# Shaping a nanobody against a bacterial DUF3168 domain-containing protein

Target sequence: MSAILDIANAVVALINGGAYVQPVAAKRLYQPVIELPEAEALTVSVVPKAQAVNPGTRTDDFIEVAVDVAVQKKVTFDASDQAALDELMALVEQIIDRLRHKHLEIGTATPKRALFVSIANEPVFAPDHLEQLRQFTSVITVRYQVRR

Starting nanobody: QVQLQESGGGLVQAGGSLRLSCAASGRVLDIYAMGWYRQAPGKEREFVATIVRSFFLYYADSVKGRFTISRDNAKNTVYLQMNSLKPEDTAVYYCAATDRRVYGGRVPPEAMNYWGQGTQVTVSS

This is the structural model for those sequences.
């Protein structure tokens, strides 16, 4: 299994091992989901984003990998209901805290470590998804480095 | 460095459809946003659509509802599906990308670091 898929699976496992303000069952997807179905509950997805071999001019010893973690929920409340949005923002922060500064164990036959590089959540949510899709959307991008 | 390669332009009758593709290569992990811009003869290059961080889609008002931007992460490729084409959509269409953080949806051409060569779209009446 490729390094990026192993990393995405490990990110799913790391998220699902945590405790949050509401239940989370993260799943791995191959493609981003932009708009959820109208009755969809909270969706936390881990999506492979990109990988690069040896950024710069070094030897072929390292792969850098990025995955996206999308936190999405259809919202049915009044647009002025800040408490529900605050809870979703708190959930995003909890997932970030769960992921940051943690290496991943990947592979079974020859276990490897994927080293944490960085995490970003910018923008922290999409105002136009709230206005146009009636949907909270926040995306976390986390990067890892793994030896080949 | 990011390299962008466009394809899919051509001649189509009004009301028809075309799909543009833009494949990215090089330092693709650094891409923050990708998008499409167009330039008609004698006009300034204008914003058409962007995808920011693979999840946030933005459109010019003139194309909203007719054009759809999308991304295939495995191929590092962004698409522009153009439906219900009008003669005023005739232009050279450029793919662009930036590695700089941008806020808001309408990413101006000046914020884009990398540009493709352009592909001609011509819509006949």
């Amino acid at each position: 299994m490729s390094a990026i898929l192993d990393i995405a699976n490990a990110v799913v496992a790391l998220i699902n091992g945590g405790a949050y303000v509401q239940p989370v069952a993260a799943k791995r997807l191959y493609q981003p989901v932009i708009e959820l179905p109208e009755a969809e509950a909270l969706t936390v997805s881990v999506v492979p984003k990109a990988q690069a071999v040896n950024p710069g001019t070094r030897t072929d010893d390292f792969i850098e990998v990025a995955v996206d973690v999308a936190v999405q929920k259809k919202v049915t409340f009044d647009a002025s209901d800040q408490a529900a949005l605050d809870e979703l923002m708190a959930l995003v922060e909890q997932i970030i805290d769960r992921l940051r500064h943690k290496h991943l164990e990947i592979g079974t036959a020859t276990p490897k470590r994927a080293l944490f590089v960085s995490i970003a959540n910018e923008p922290v949510f999409a105002p136009d998804h709230l206005e146009q899709l009636r949907q909270f959307t926040s995306v976390i991008t986390v990067r890892y480095q793994v030896r080949r | 460095q990011v390299q962008l390669q466009e394809s899919g332009g051509g001649l189509v009758q009004a009301g028809g459809s075309l799909r543009l593709s833009c494949a990215a290569s090089g330092r693709v992990l650094d891409i923050y946003a990708m998008g499409w811009y167009r330039q008609a003869p004698g006009k300034e290059r204008e914003f058409v659509a962007t995808i920011v961080r693979s999840f946030f889609l933005y459109y010019a008002d003139s194309v909203k509802g007719r054009f759809t931007i999308s991304r295939d992460n495995a191929k590092n490729t962004v698409y522009l599906q153009m439906n219900s084409l009008k003669p005023e959509d005739t232009a050279v269409y450029y793919c662009a990308a930036t590695d700089r953080r941008v806020y808001g949806g309408r990413v101006p051409p000046e914020a884009m670091n990398y540009w493709g060569q352009g592909t001609q779209v011509t819509v006949s009446s």

The site is a stretch of the target's β-sheet, including Asp68, Ala70, Glu122 and Val139, bordered by a loop carrying Pro32 to Ile34 and a helix carrying Asp128 and His129. The nanobody covers it mainly with Arg53, Phe55, Phe56 and Leu57 of CDR2, while Leu29 of CDR1 lies further along the strands. Numbering is sequential along each chain rather than by an antibody scheme. Every structure and outcome here is computed, not measured.

## Leucine 29 to lysine, tyrosine 58 to asparagine, tyrosine 103 to arginine

This variant ranks far below the starting design and cannot be placed reliably on the target. Leu29 originally lies across the target's Ala50 to Ala52 and Glu64 to Ala66, whereas Tyr58 and Tyr103 only graze target Asp128 and Glu122, respectively. Putting a charge in place of the well-packed leucine is a plausible cause, but the swaps cannot be separated.

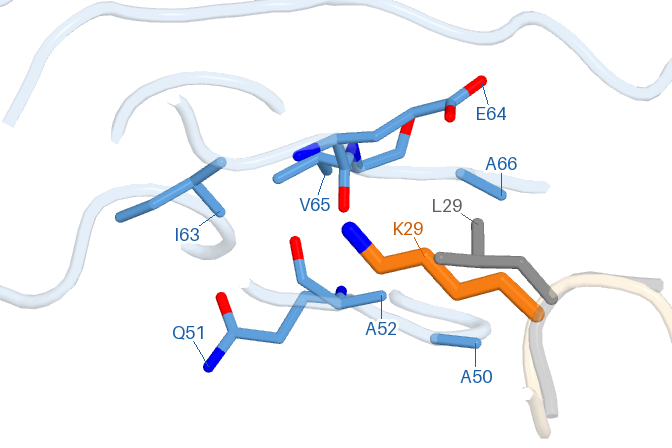
Leucine 29 to lysine, overlaid on the earlier pose, with the old side chain gray, the new one orange, and target residues including Ala50 and Val65 blue. Throughout, dashed lines are the polar contacts of just the one model drawn; the text counts only contacts that most of the models share.

## Arginine 53 to glycine

Glycine ranks higher, and this variant becomes the current lead. The arginine packs against the target's Glu122 and Val139 and hydrogen-bonds to their backbones, to that of Ala120, and to Thr141. Glycine merely brushes target Lys49. The nanobody also loses Asp30's salt bridge to Arg143 and Tyr32's hydrogen bond to Glu122, but its Phe55 gains contact with Ile34. Perhaps accommodating a long, charged side chain here costs more than its hydrogen bonds repay.

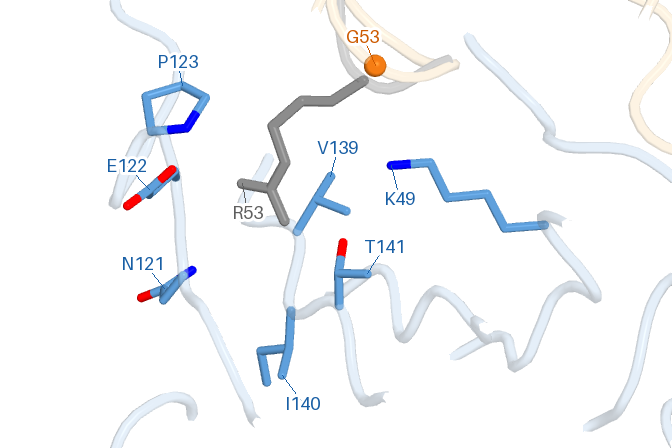
Arginine 53 to glycine, with target Lys49, Glu122, Val139 and Thr141.

## Phenylalanine 55 to serine

The swap is expected to hurt badly, and no dependable pose emerges. In the current lead, the ring bridges the target's loop (Pro32, Ile34) and sheet (Asp68, Ala70, Val139), while its backbone hydrogen-bonds to target His129. A small polar serine presumably leaves this largely hydrophobic space unfilled.

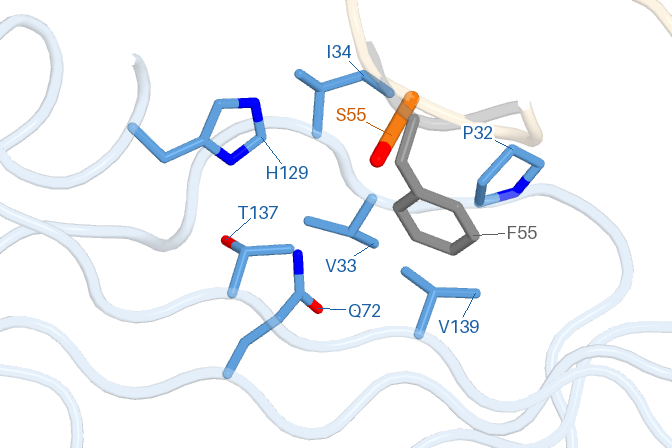
Phenylalanine 55 to serine, overlaid on the earlier pose, with target Pro32, Ile34 and Val139.

## Valine 28 to tyrosine, serine 54 to aspartate, phenylalanine 55 to leucine

Together these rank far lower, with no trustworthy placement. Val28 originally just reaches the target's Ala50 and Gln51, and Ser54 sits loosely near its Asp68. An aspartate could be repelled there, and leucine may fill the Phe55 site poorly, though no swap is individually shown to be responsible.

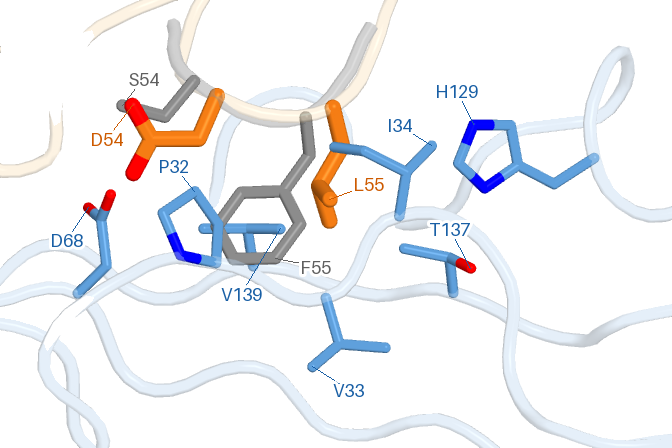
Phenylalanine 55 to leucine and serine 54 to aspartate, overlaid on the earlier pose, with target Pro32, Asp68 and Val139.

## Phenylalanine 56 to leucine

Leucine outperforms phenylalanine in silico and joins Gly53 in the current lead. It keeps the packing against target Pro123 and His129 while giving up Ala126, Thr137 and Val139. The contacts alone do not explain the gain; a smaller hydrophobic group may simply sit more comfortably beside the helix.

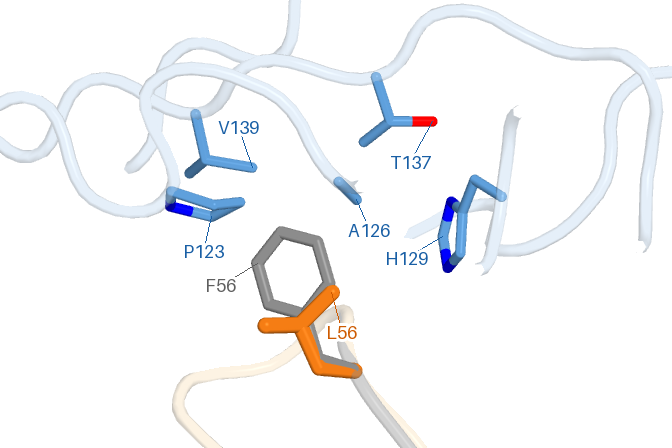
Phenylalanine 56 to leucine, with target Pro123, Ala126 and His129.

## Glycine 53 to phenylalanine

This variant ranks far lower. The new ring reaches target Val139, but the nanobody shifts. Its Ile31 and Ser54 gain contacts with target Lys49, and its Tyr58 with His129. Meanwhile Leu29 loses target Gln51, Leu56 loses Pro123, and Phe55 loses its backbone bond to His129. In this background, the ring seems to fit only by disturbing established contacts.

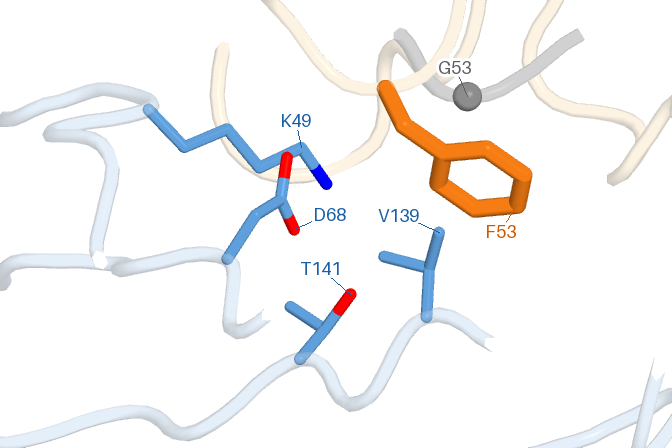
Glycine 53 to phenylalanine, with target Lys49, Asp68 and Val139.

## Tyrosine 32 to asparagine, glycine 53 to phenylalanine, valine 107 to isoleucine

The combination underperforms severely in silico, and its position on the target is uncertain. In the current lead, Tyr32 only skims target Glu122, Gly53 skims Lys49, and Val107 makes no consistent contact. Bulk at 53 may again be the difficulty, unrelieved by these companions.

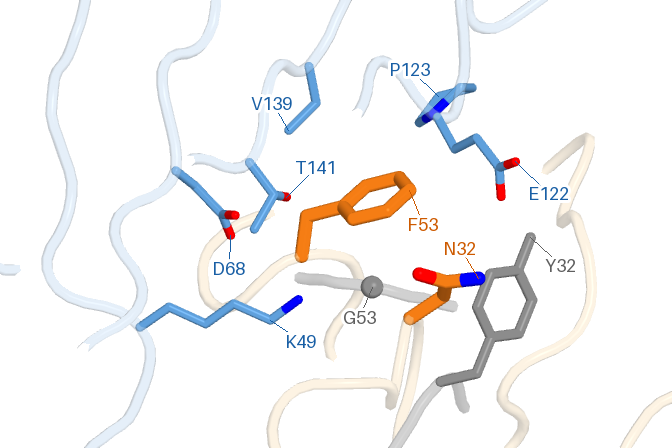
Glycine 53 to phenylalanine and tyrosine 32 to asparagine, with target Lys49, Glu122 and Val139.

## Valine 52 to isoleucine

The ranking is essentially unchanged, so valine stays. Neither side chain steadily touches the target, and although nanobody Leu57 loses its packing against target Ile34, no clear penalty follows.

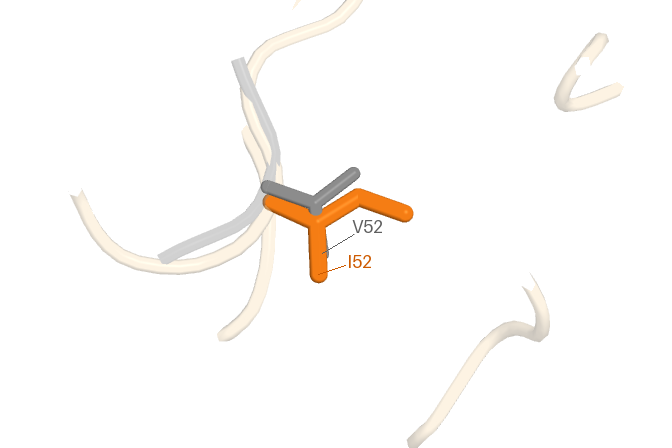
Valine 52 to isoleucine, with no target residue near enough to draw.

## Tyrosine 58 to phenylalanine

Removing the hydroxyl is expected to hurt greatly, and the model no longer settles on a pose. Tyr58 only lightly touches target Asp128 in the current lead, so its contacts do not account for so large an effect. A polar interaction between hydroxyl and carboxylate is one possibility.

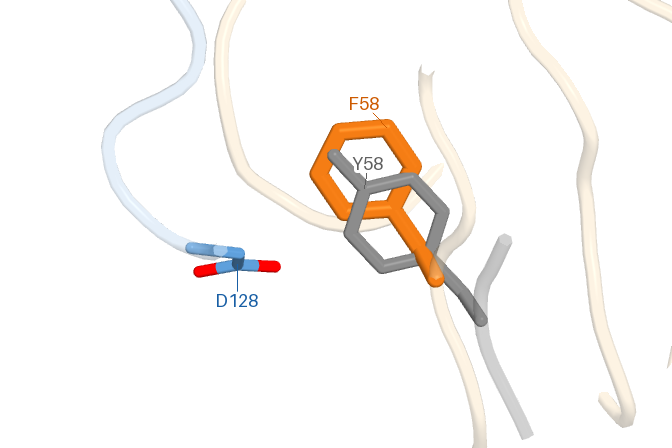
Tyrosine 58 to phenylalanine, with target Asp128.

## Tyrosine 32 to tryptophan, phenylalanine 55 to isoleucine, leucine 57 to glycine

This set ranks far below the current lead and yields no credible complex. It removes both the Phe55 ring and the Leu57 side chain, which share the target's Ile34, and enlarges a residue beside target Glu122. Lost packing against the loop is a reasonable suspect, although the effects are entangled.

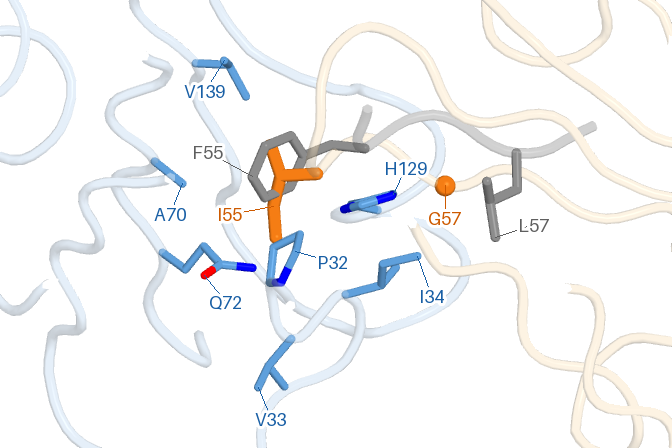
Phenylalanine 55 to isoleucine and leucine 57 to glycine, with target Pro32, Ile34 and Ala70.

## Serine 54 to leucine

Leucine ranks lower and is not kept. Serine rests against target Pro32, while leucine also reaches Val47, Lys49 and Asp68. Extra contact need not be favorable: covering that charged pair with hydrocarbon may strip away water without supplying a polar partner.

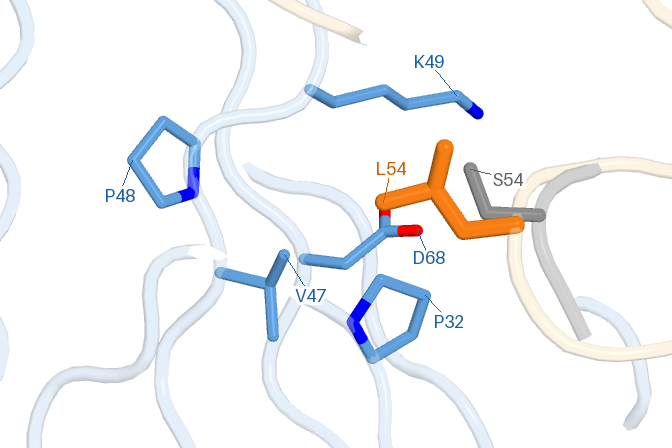
Serine 54 to leucine, with target Pro32, Val47, Lys49 and Asp68.

## Tyrosine 32 to asparagine, glycine 53 to phenylalanine, tyrosine 103 to lysine

This variant outperforms the current lead in silico, and all three swaps carry forward. Phe53 now lies against the target's Glu122 and Pro123, rather than Val139 as it does when introduced alone. Nanobody Asp30 regains its salt bridge to Arg143, and Tyr58 packs against and hydrogen-bonds to target Asp128.

Neither Asn32 nor Lys103 steadily touches the target. Shrinking residue 32 might make room for the ring, but that pairing fares badly alongside isoleucine 107. Lysine might add a longer-range attraction to Glu122. The gain can be assigned only to the combination.

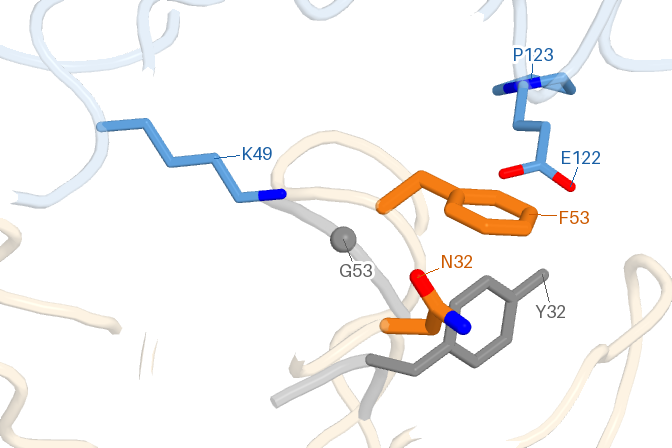
Glycine 53 to phenylalanine and tyrosine 32 to asparagine, with target Lys49, Glu122 and Pro123.

## Phenylalanine 53 to asparagine

Asparagine is expected to hurt. It trades the ring's packing against target Glu122 and Pro123 for a hydrogen bond to the Glu122 backbone. Phe55 also loses its packing with target Val33, and Tyr58 with Asp128. The new bond apparently does not make up for the lost surface.

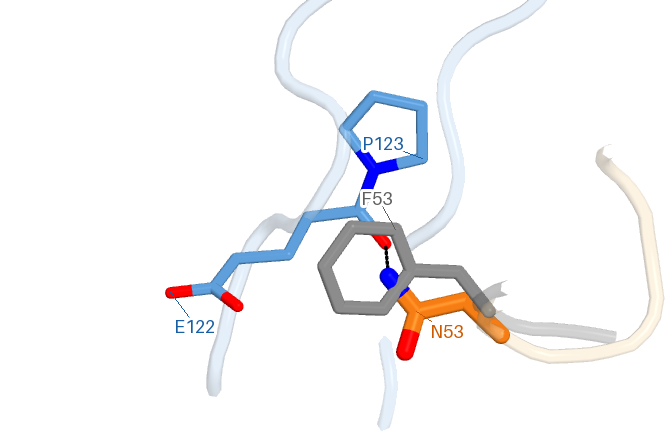
Phenylalanine 53 to asparagine, with target Glu122 and Pro123.

## Phenylalanine 53 to alanine

Alanine also ranks lower, so Phe53 stays. The methyl group only grazes target Asp68, Glu122, Pro123 and Val139, and Phe55 again loses Val33. In this background, the ring itself appears to contribute.

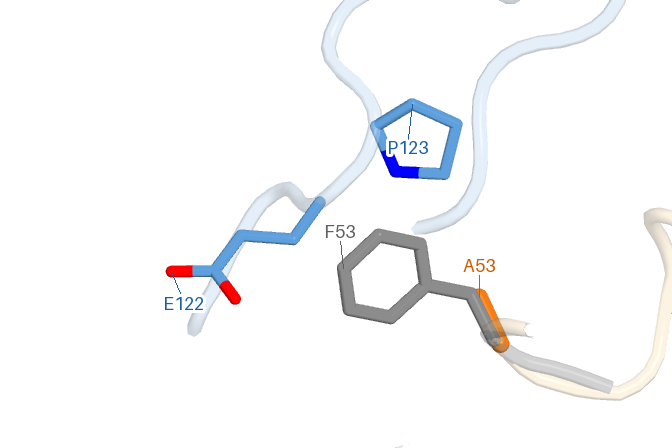
Phenylalanine 53 to alanine, with target Glu122 and Pro123.

## Isoleucine 31 to aspartate

The variant underperforms by a wide margin in silico, leaving the pose unresolved. Ile31 makes only glancing contact with target Lys49, which explains little. Aspartate might be repelled by the target's nearby Glu122, or isoleucine might support the shape of CDR1.

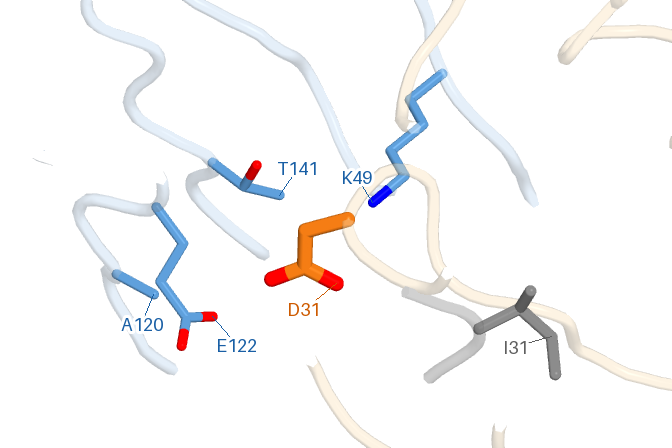
Isoleucine 31 to aspartate, overlaid on the earlier pose, with target Lys49, Ala120 and Glu122.

## Phenylalanine 55 to serine, alongside Phe53

Serine again ranks far lower, with no reliable placement. In the current lead, Phe55 nestles among the target's Pro32, Val33, Asp68, Ala70, Gln72 and Val139. The added ring at 53 seems unable to replace that anchor.

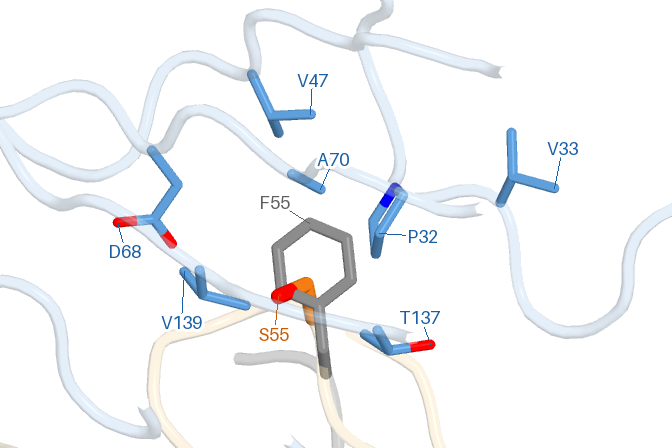
Phenylalanine 55 to serine, with target Pro32, Val33, Ala70 and Val139.

## The resulting design and what the target wants

The best design ranks far higher than the start and has a confidently predicted interface. It carries tyrosine 32 to asparagine, arginine 53 to phenylalanine (by way of glycine), phenylalanine 56 to leucine, and tyrosine 103 to lysine.

Final nanobody: QVQLQESGGGLVQAGGSLRLSCAASGRVLDINAMGWYRQAPGKEREFVATIVFSFLLYYADSVKGRFTISRDNAKNTVYLQMNSLKPEDTAVYYCAATDRRVKGGRVPPEAMNYWGQGTQVTVSS

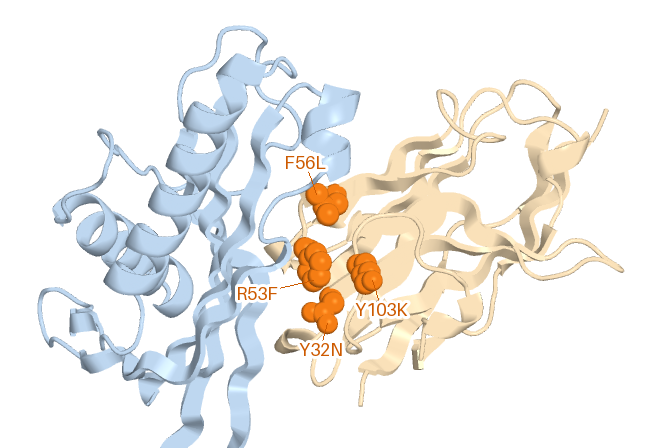
The final complex, with the target pale blue, the nanobody pale orange, and side chains that differ from the start as orange spheres.

The predictions favor a largely hydrophobic CDR2 built around Phe55, which fills the space between the target's Pro32 loop and its sheet. Beside it, leucine is preferred to phenylalanine at 56, against target Pro123 and His129, and Leu57 covers Ile34. Phenylalanine at 53 is favored when it lies on target Glu122 and Pro123, an arrangement seen only with Asn32 and Lys103 present.

Where the nanobody meets the target's aspartates, the models favor hydroxyls: Ser54 hydrogen-bonds to Asp68, and Tyr58 to Asp128. The footprint is completed by nonpolar Leu29 on the strands, acidic Asp30 paired with target Arg143, and framework Asn73 against target Pro48 and Lys49.

The predictions argue against giving up the ring at 55 or the hydroxyl at 58, and against leucine at 54, aspartate at 31, or adding bulk at 53 without regard to its neighbors.